Interviewer: Let's put the two chains down first. What is the target?

Designer: It is a collagen triple helix repeat protein from Nocardia, possibly just one domain of it.
Target sequence: MPTCEPGLYVPIPGPPGPPGLAGPPGPPGPPGSGGEAVIVTGAAGSVLSGHRAVVRRPDGTYLYASCDDPTHLTLPIGITANAALAGDPVQVVMFGEMTDPSWAWTPGPIFLGAAGALTQSVPSDPAVFLAQLAAATAATTLFVHRTPSIALT

Interviewer: And the binder we begin from?

Designer: A nanobody of 122 residues, which serves as the first baseline.
Starting binder sequence: QVQLQESGGGLVQAGGSLRLSCAKSGRTYSIEATGWFRQAPGKEREFVAAIRSDGSSTNYADSVKGRFTILRDKGMNTAYLQMNSLEPEDTAVYYCAADRTAGGGLRFYDFWGQGTQVTVSS

The two are predicted to dock like this:
Amino acid sequence: MPTCEPGLYVPIPGPPGPPGLAGPPGPPGPPGSGGEAVIVTGAAGSVLSGHRAVVRRPDGTYLYASCDDPTHLTLPIGITANAALAGDPVQVVMFGEMTDPSWAWTPGPIFLGAAGALTQSVPSDPAVFLAQLAAATAATTLFVHRTPSIALT
Amino acid sequence: QVQLQESGGGLVQAGGSLRLSCAKSGRTYSIEATGWFRQAPGKEREFVAAIRSDGSSTNYADSVKGRFTILRDKGMNTAYLQMNSLEPEDTAVYYCAADRTAGGGLRFYDFWGQGTQVTVSS
């Protein structure tokens, strides 16, 4: 049913592949020109999409970070540059510039949301801590720089 | 789950206008951004336009700036793409996409429609 409207029966290419699943290893997403980005590679602890906040667990694997999980407050958090299946390598930007031509940021802080989300709204209930992970410096550019987290109780 | 349905595609002569609609249903309360993408035969999908859910910011591909406008309808979970001054190079399947994180970017939007064909004849 949800077809191209003309005749519902037009053979068309299918929609883009499912977002959030690992396709081929993506290239790093960081700023291109030899910037001073800190990028680490580790194993994905689950299926991860690109451009999501992740924590590095003590076992060295990465999972989505979430502002409603108090165990994430003290763990390192970065932003994924690629999608990965569980067990596959994921590149995580810990510090530095990232760009994407389809972003529409308002310049200003970017916070950790739930389940790997990046948001410019200050998280509220059920968030248990506030973490700024980055600042948008332009509509298509952010700079990853985690500030100290604030417990919200 | 969020479901997206595009409409408003069709055939138009060069210089003409079309307005595409994207109706969102399901658990839409967490959507942070909506975008339009397009794919011409034999080409990779490309970004067209994006709007933040609160209307605070928009972005456009250079190839459509000044001709296309992305809009949203308050309270109806609908986004629009107004396309003016259409050129044959705008011929493509147009996809609506929605994102629960504002940072999904070009490749990582969460939800996608099935697309609507736009054909611009000379």
Numbers run sequentially along each chain, so they don't follow an antibody numbering scheme.

Interviewer: Where does it sit on the target?

Designer: On a patch built from strand residues such as H51, R52, A117, L118 and T119, and from loops that include G50 and the stretch D100 to T106. The patch offers a positive charge at R52, aromatic surface at W103 and W105, and a good deal of exposed backbone. On the binder, CDR3 does most of the work. D99 and D110 both form salt bridges with target R52, T101 and A102 meet L118, and F108 packs on G50 and H51. From CDR2, R52 H-bonds to target Q120, while N59 reaches the backbone of P101 and W103.

Interviewer: How solid is all this?

Designer: The structures and the outcomes are both computed; none of them is measured. An edit set joins the baseline only if it is predicted to improve on it.

Interviewer: The first step pairs A102T with R107F, both in CDR3. What happens?

Designer: A large predicted loss, so the baseline stays. A102 packs on target W105 and pairs backbone to backbone with L118, while R107 only grazes G26 and P27. With both edits in, the model gives no reliable placement. Threonine's extra bulk may crowd the spot where alanine fits, though the pair can't be separated.

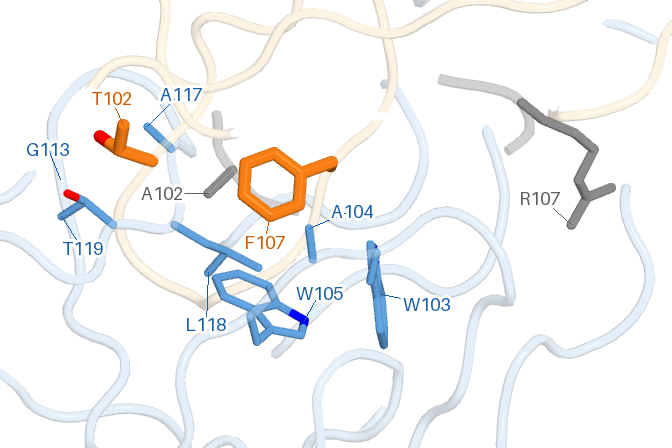
Close-up of R107F and A102T near target W105, A117 and L118, with the old side chains gray, the new ones orange and the target's residues blue. Here and below, any dashes link polar atoms that lie close in one sampled model; the description keeps to bonds found in a majority of the models.

Interviewer: Next come T101G and A102V, neighbors in CDR3.

Designer: Together they are predicted to be strongly deleterious, and neither is kept. T101 packs on target R52 and A117, and its side chain H-bonds to the backbone of L118. Glycine has no side chain to do either job, which probably hurts. A102V again enlarges the residue beside W105, and the binding pose becomes uncertain.

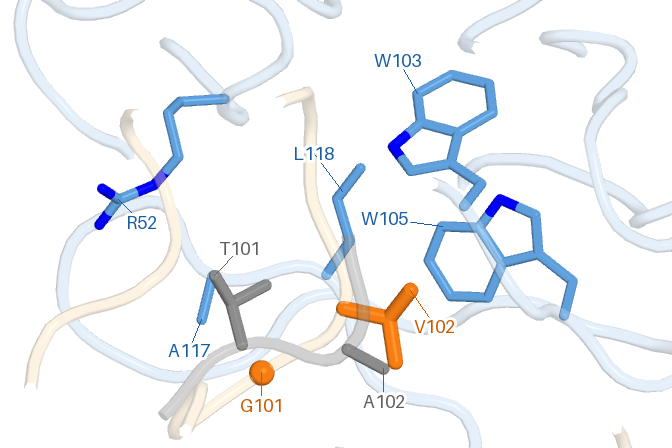
Close-up of A102V and T101G near target R52, W105, A117 and L118.

Interviewer: What about T101F with F108L, both in CDR3?

Designer: Another large predicted loss; the baseline is unchanged. T101 gives up the side chain that bonds to L118's backbone, and phenylalanine has no polar group to replace it. F108 packs on target G50 and H51, and leucine swaps its aromatic ring for a smaller greasy group. Either change could matter, and no trustworthy pose remains to show which does.

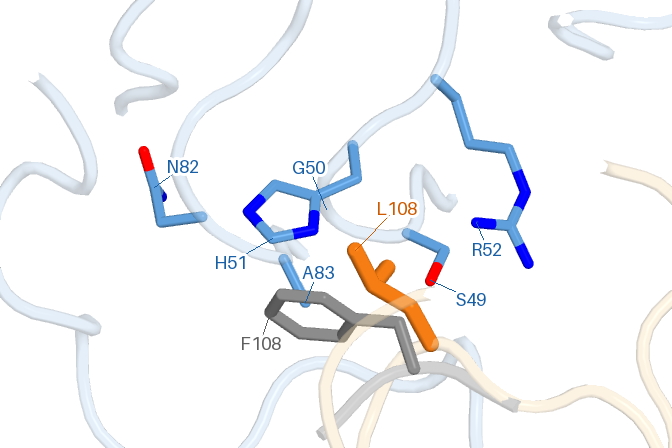
Close-up of F108L near target G50, H51 and R52.

Interviewer: Now to CDR2, with R52L and T58R.

Designer: The predicted loss is large, and both edits are dropped. Binder R52 packs on target A104 and H-bonds to Q120; T58 makes only slight contact with A104. Leucine can't make that H-bond, a plausible part of the damage. What the new arginine at 58 does is unknown, since the model can't place the complex with confidence.

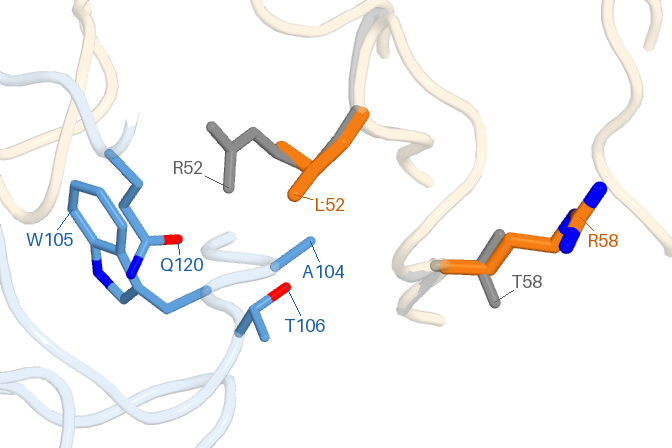
Close-up of R52L and T58R near target A104, T106 and Q120.

Interviewer: S56D in CDR2 goes with A102L in CDR3. How does that pair fare?

Designer: Much worse than the baseline, by prediction, so it goes no further. S56 has just a light touch on target T106, whereas A102 holds its place against W105 and L118. Leucine is much larger than alanine, so crowding is again a reasonable guess. The aspartate may contribute too, and the lack of a dependable pose leaves that open.

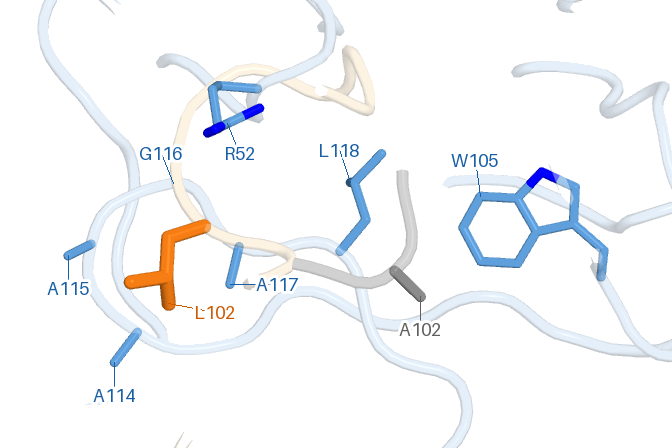
Close-up of A102L near target W105, A117 and L118.

Interviewer: S56D returns, this time with Y109V in CDR3.

Designer: This is a predicted loss, though not among the large ones, and the baseline holds. The binder takes up a different pose. D56 keeps no steady contact with the target, and position 109 trades a faint touch on S102 for faint touches on S49 and R52. Those small changes don't explain the result by themselves.

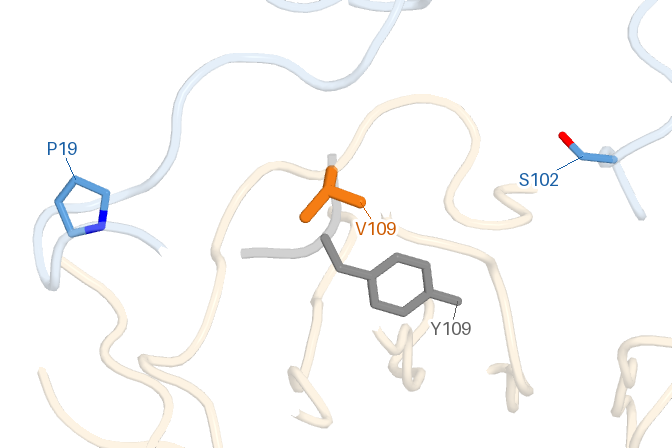
Close-up of Y109V near target P19 and S102.

Interviewer: F108H and F111R, both in CDR3?

Designer: They are predicted to be highly deleterious as a pair. F108 packs on target G50 and H51, and its backbone H-bonds to R52. Histidine is smaller and more polar than phenylalanine, so it may pack less well there. F111 has no steady contact with the target to begin with, so any harm from its arginine would have to be indirect. The modelled pose can't be relied on.

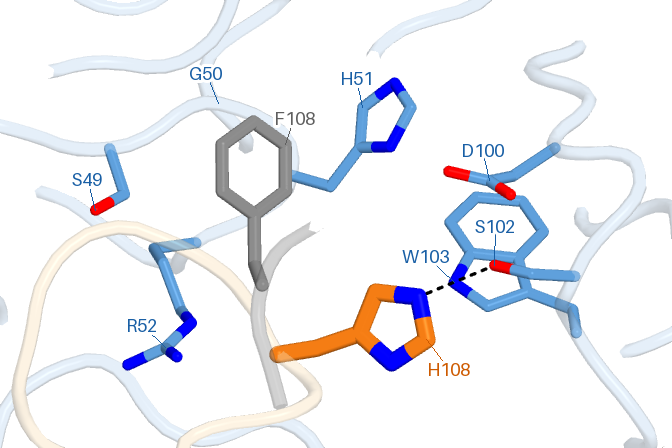
Close-up of F108H near target G50, H51 and R52.

Interviewer: The next step joins R52S in CDR2 to D110Y in CDR3.

Designer: The outcome is a large predicted loss, and the baseline stands. Binder R52 loses its long charged side chain, which packs on target A104 and bonds to Q120. D110 forms a salt bridge with the target's own R52, and a tyrosine, being uncharged, can't do that. Losing the charge pairing is a likely contributor, but two contacts are disturbed at once.

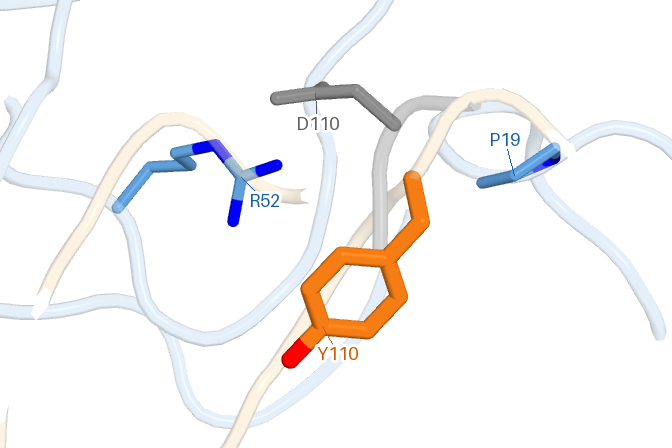
Close-up of D110Y near target P19 and R52.

Interviewer: And N59L in CDR2 with L106R in CDR3?

Designer: Strongly deleterious, according to the prediction; neither edit survives. N59 packs on target A104, and its side chain H-bonds to the backbone of P101 and W103. Leucine has nothing to bond with, which may account for some of the loss. L106 packs on S102 while its backbone bonds to D100 and S102, and how the bulky arginine would sit there is unclear without a sound pose.

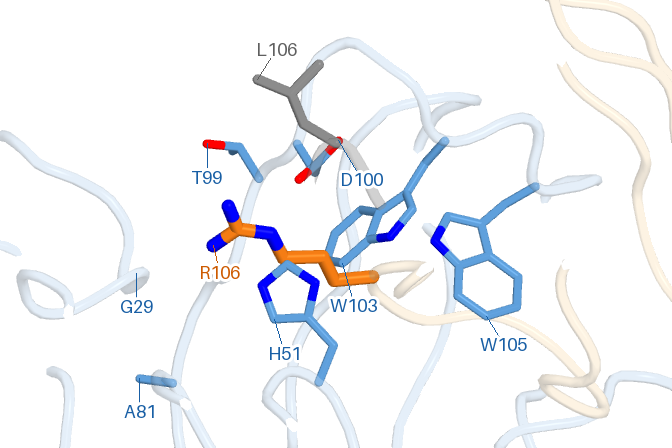
Close-up of L106R near target D100, W103 and W105.

Interviewer: N59 is edited again, as N59S, alongside D99Q in CDR3.

Designer: Here too the predicted loss is large, and the baseline doesn't move. Serine is polar but shorter than asparagine, so it may not cover the same reach to P101 and W103. D99 is in a salt bridge with target R52, and glutamine is neutral, so that bridge is gone whatever the pose. The step doesn't say which edit costs more.

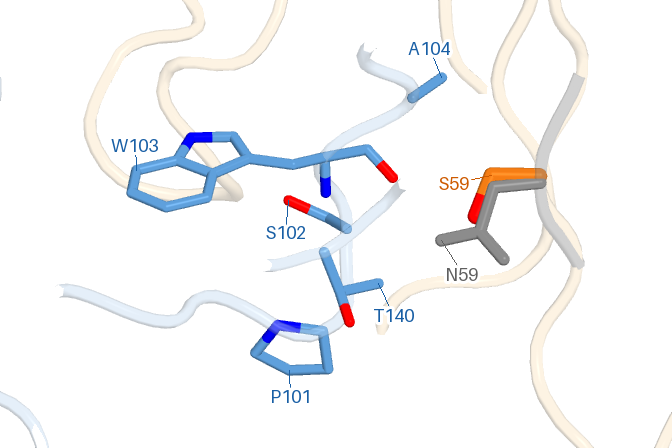
Close-up of N59S near target P101, W103 and A104.

Interviewer: What does R52S do in CDR2 when F108K joins it in CDR3?

Designer: The pair brings a large predicted loss and is discarded. Binder R52 no longer has the side chain that meets target A104 and Q120. At 108, a flexible positive lysine replaces the ring that packs on G50 and H51. With target R52 close by, like charges may repel. The model finds no convincing placement, so this stays an inference.

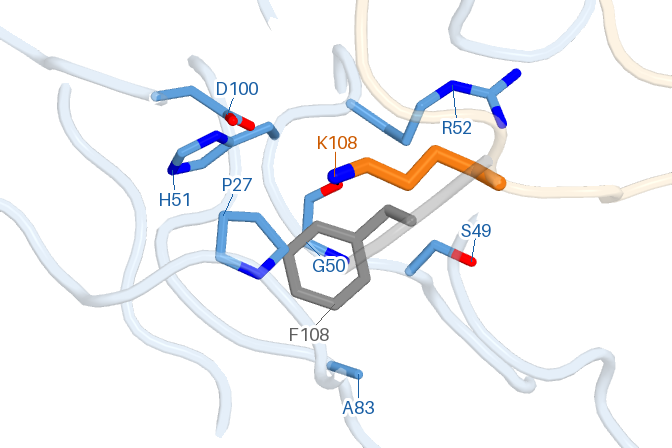
Close-up of F108K near target G50, H51 and R52.

Interviewer: G105D and R107Q are both in CDR3. Their outcome?

Designer: Predicted to be strongly deleterious, with the baseline retained. G105 lightly touches target H51, D100, S102 and W103, and R107 brushes G26 and P27. An aspartate at 105 brings negative charge near the target's D100, which could be unfavorable. The starting contacts are so slight that they don't foretell a loss of this size.

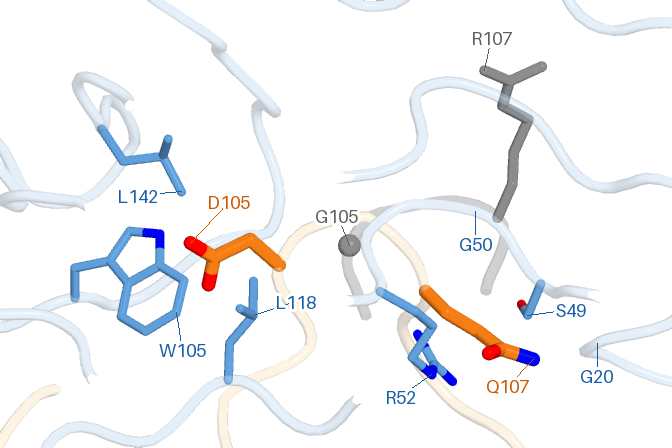
Close-up of G105D and R107Q near target G50, R52 and W105.

Interviewer: Then D110S with F111M, at the end of CDR3.

Designer: A large predicted loss once more, so nothing is carried forward. D110's salt bridge with target R52 can't form with an uncharged serine, which is the likeliest reason the contacts offer. F111 makes no steady contact, so they say little about the methionine. The pose is no longer dependable.

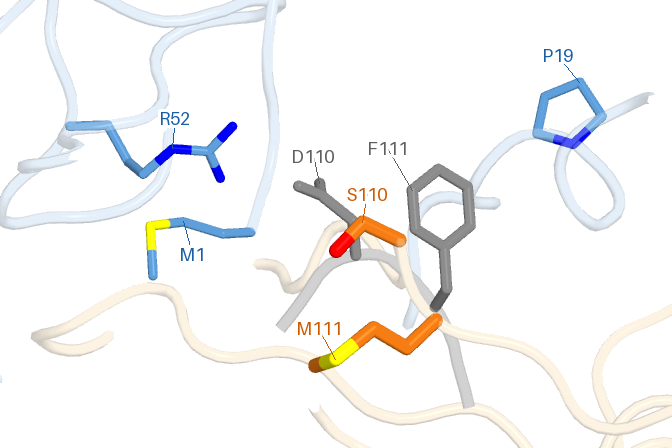
Close-up of D110S and F111M near target M1, P19 and R52.

Interviewer: S57G in CDR2 is combined with L106G in CDR3. What is the verdict?

Designer: A predicted gain, and both edits enter the baseline. That isn't obvious from the contacts they replace. S57 gives up its packing on target A104 and its H-bond to that residue's backbone. G106 keeps a backbone H-bond to S102 but loses the one to D100. The pose shifts, though: binder R52 now bonds to A104's backbone, and T101 packs on W105 and L118. Against that, E32 loses its H-bond to T119. The trade doesn't clearly explain the gain, and neither glycine can claim it alone.

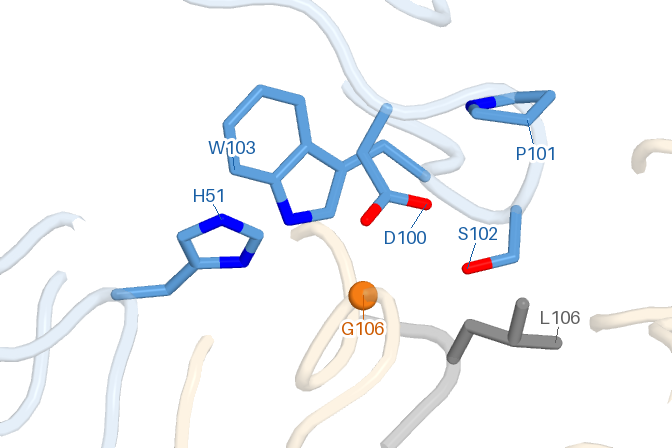
Close-up of L106G near target D100, S102 and W103.

Interviewer: From that new baseline, S30E in CDR1 and G103F in CDR3?

Designer: Together they give a large predicted loss, and the baseline keeps both its glycines. S30 has no steady contact with the target. G103 pairs backbone to backbone with target A104, and a big phenylalanine side chain may not fit so close to the target. The complex can't be placed with confidence, so the glutamate's share is unknown.

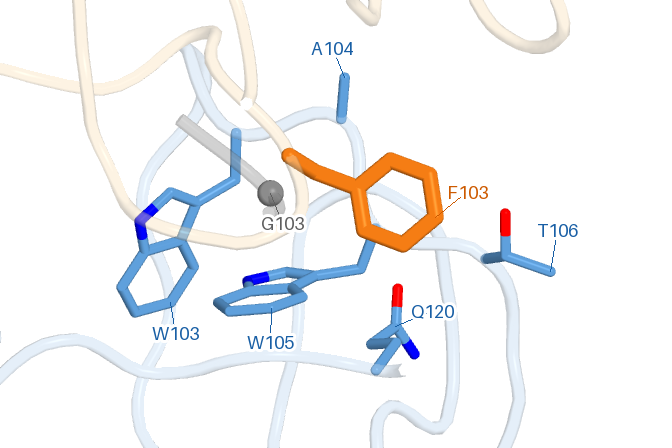
Close-up of G103F near target W103, A104 and W105.

Interviewer: S56N in CDR2 with F108W in CDR3: better or worse?

Designer: The pair is predicted to be beneficial, and both edits join the baseline. Position 56 moves from a slight touch on target T106 to an H-bond made by N56's backbone. W108 still packs on G50, H51, N82 and A83, gives up P25 and picks up A81, while its backbone bond to R52 remains. E32 also regains its H-bond to T119. Tryptophan's larger aromatic surface plausibly suits this pocket, but the two edits share the credit.

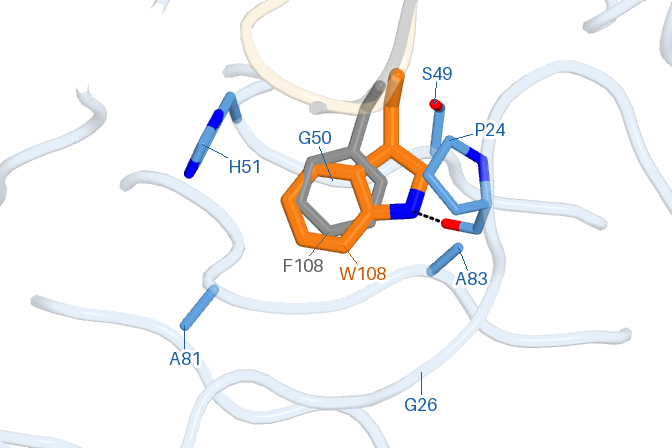
Close-up of F108W near target G50, H51, A81 and A83.

Interviewer: And Y29S in CDR1 with T101G in CDR3, tried on that baseline?

Designer: It is a predicted loss, a plain one, and the baseline stays put. Y29 packs on target E5, and serine has no steady contact there. T101 packs on W105 and L118 and uses its side chain to H-bond to L118's backbone; glycine leaves only a glancing touch on A117 and L118. Having no side chain probably costs the binder here, though Y29S may add to the loss.

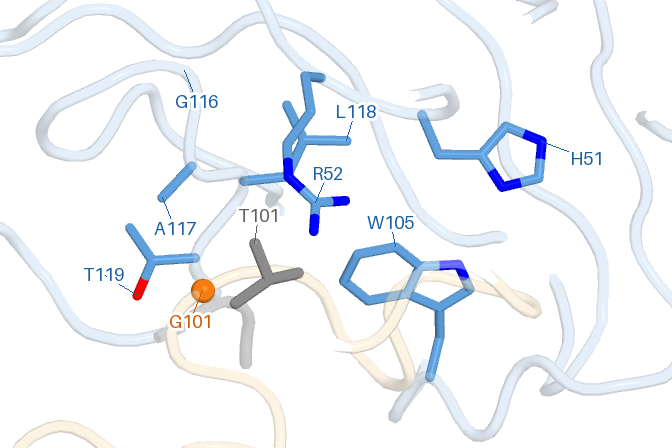
Close-up of T101G near target W105, A117 and L118.

Interviewer: So which design ends up on top?

Designer: The one carrying S56N, S57G, L106G and F108W. It is predicted to be far better than the starting nanobody, and the model is confident of its interface. Whether it really binds is unknown.
Final binder sequence: QVQLQESGGGLVQAGGSLRLSCAKSGRTYSIEATGWFRQAPGKEREFVAAIRSDGNGTNYADSVKGRFTILRDKGMNTAYLQMNSLEPEDTAVYYCAADRTAGGGGRWYDFWGQGTQVTVSS

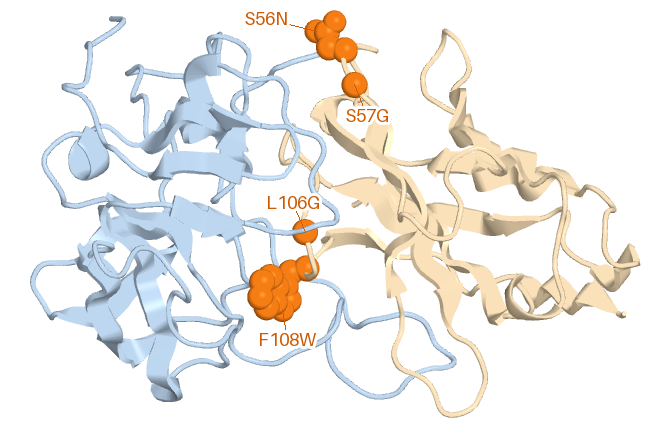
The whole final complex, with the target in pale blue, the binder in pale orange and the side chains that differ from the start as orange spheres.

Interviewer: What does this target want from a binder?

Designer: The predictions favor acids facing target R52. D99 and D110 both bridge to it, and every neutral replacement tried there comes with a large loss. They also favor a large aromatic at 108, against G50 and H51: tryptophan is part of a gain, while leucine, histidine and lysine all appear in losing pairs.

Interviewer: And the rest of CDR3?

Designer: Position 101 seems to want threonine, small but able to H-bond to L118's backbone; glycine and phenylalanine both sit in losing pairs. At 102 the predictions favor alanine, since threonine, valine and leucine all coincide with large losses. Glycine looks safest at 103 and 105, where a bulky and a charged replacement, respectively, accompany losses. At 106 glycine is part of a gain and arginine part of a loss.

Interviewer: CDR2?

Designer: Keep the long, charged arginine at 52 for A104 and Q120, and asparagine at 59 for the backbone of P101 and W103. At 56, asparagine belongs to a gain and aspartate to two losses. Glycine at 57 is tolerated, at least alongside L106G. In CDR1, Y29 against E5 looks worth keeping.

Interviewer: What should a designer avoid, and how firmly?

Designer: Avoid bulk where the backbones pair closely, loss of negative charge opposite R52, and small or charged side chains in place of the aromatic at 108. Hold all of this with some doubt, because every step changes two residues at once. Testing the edits singly would show which ones matter.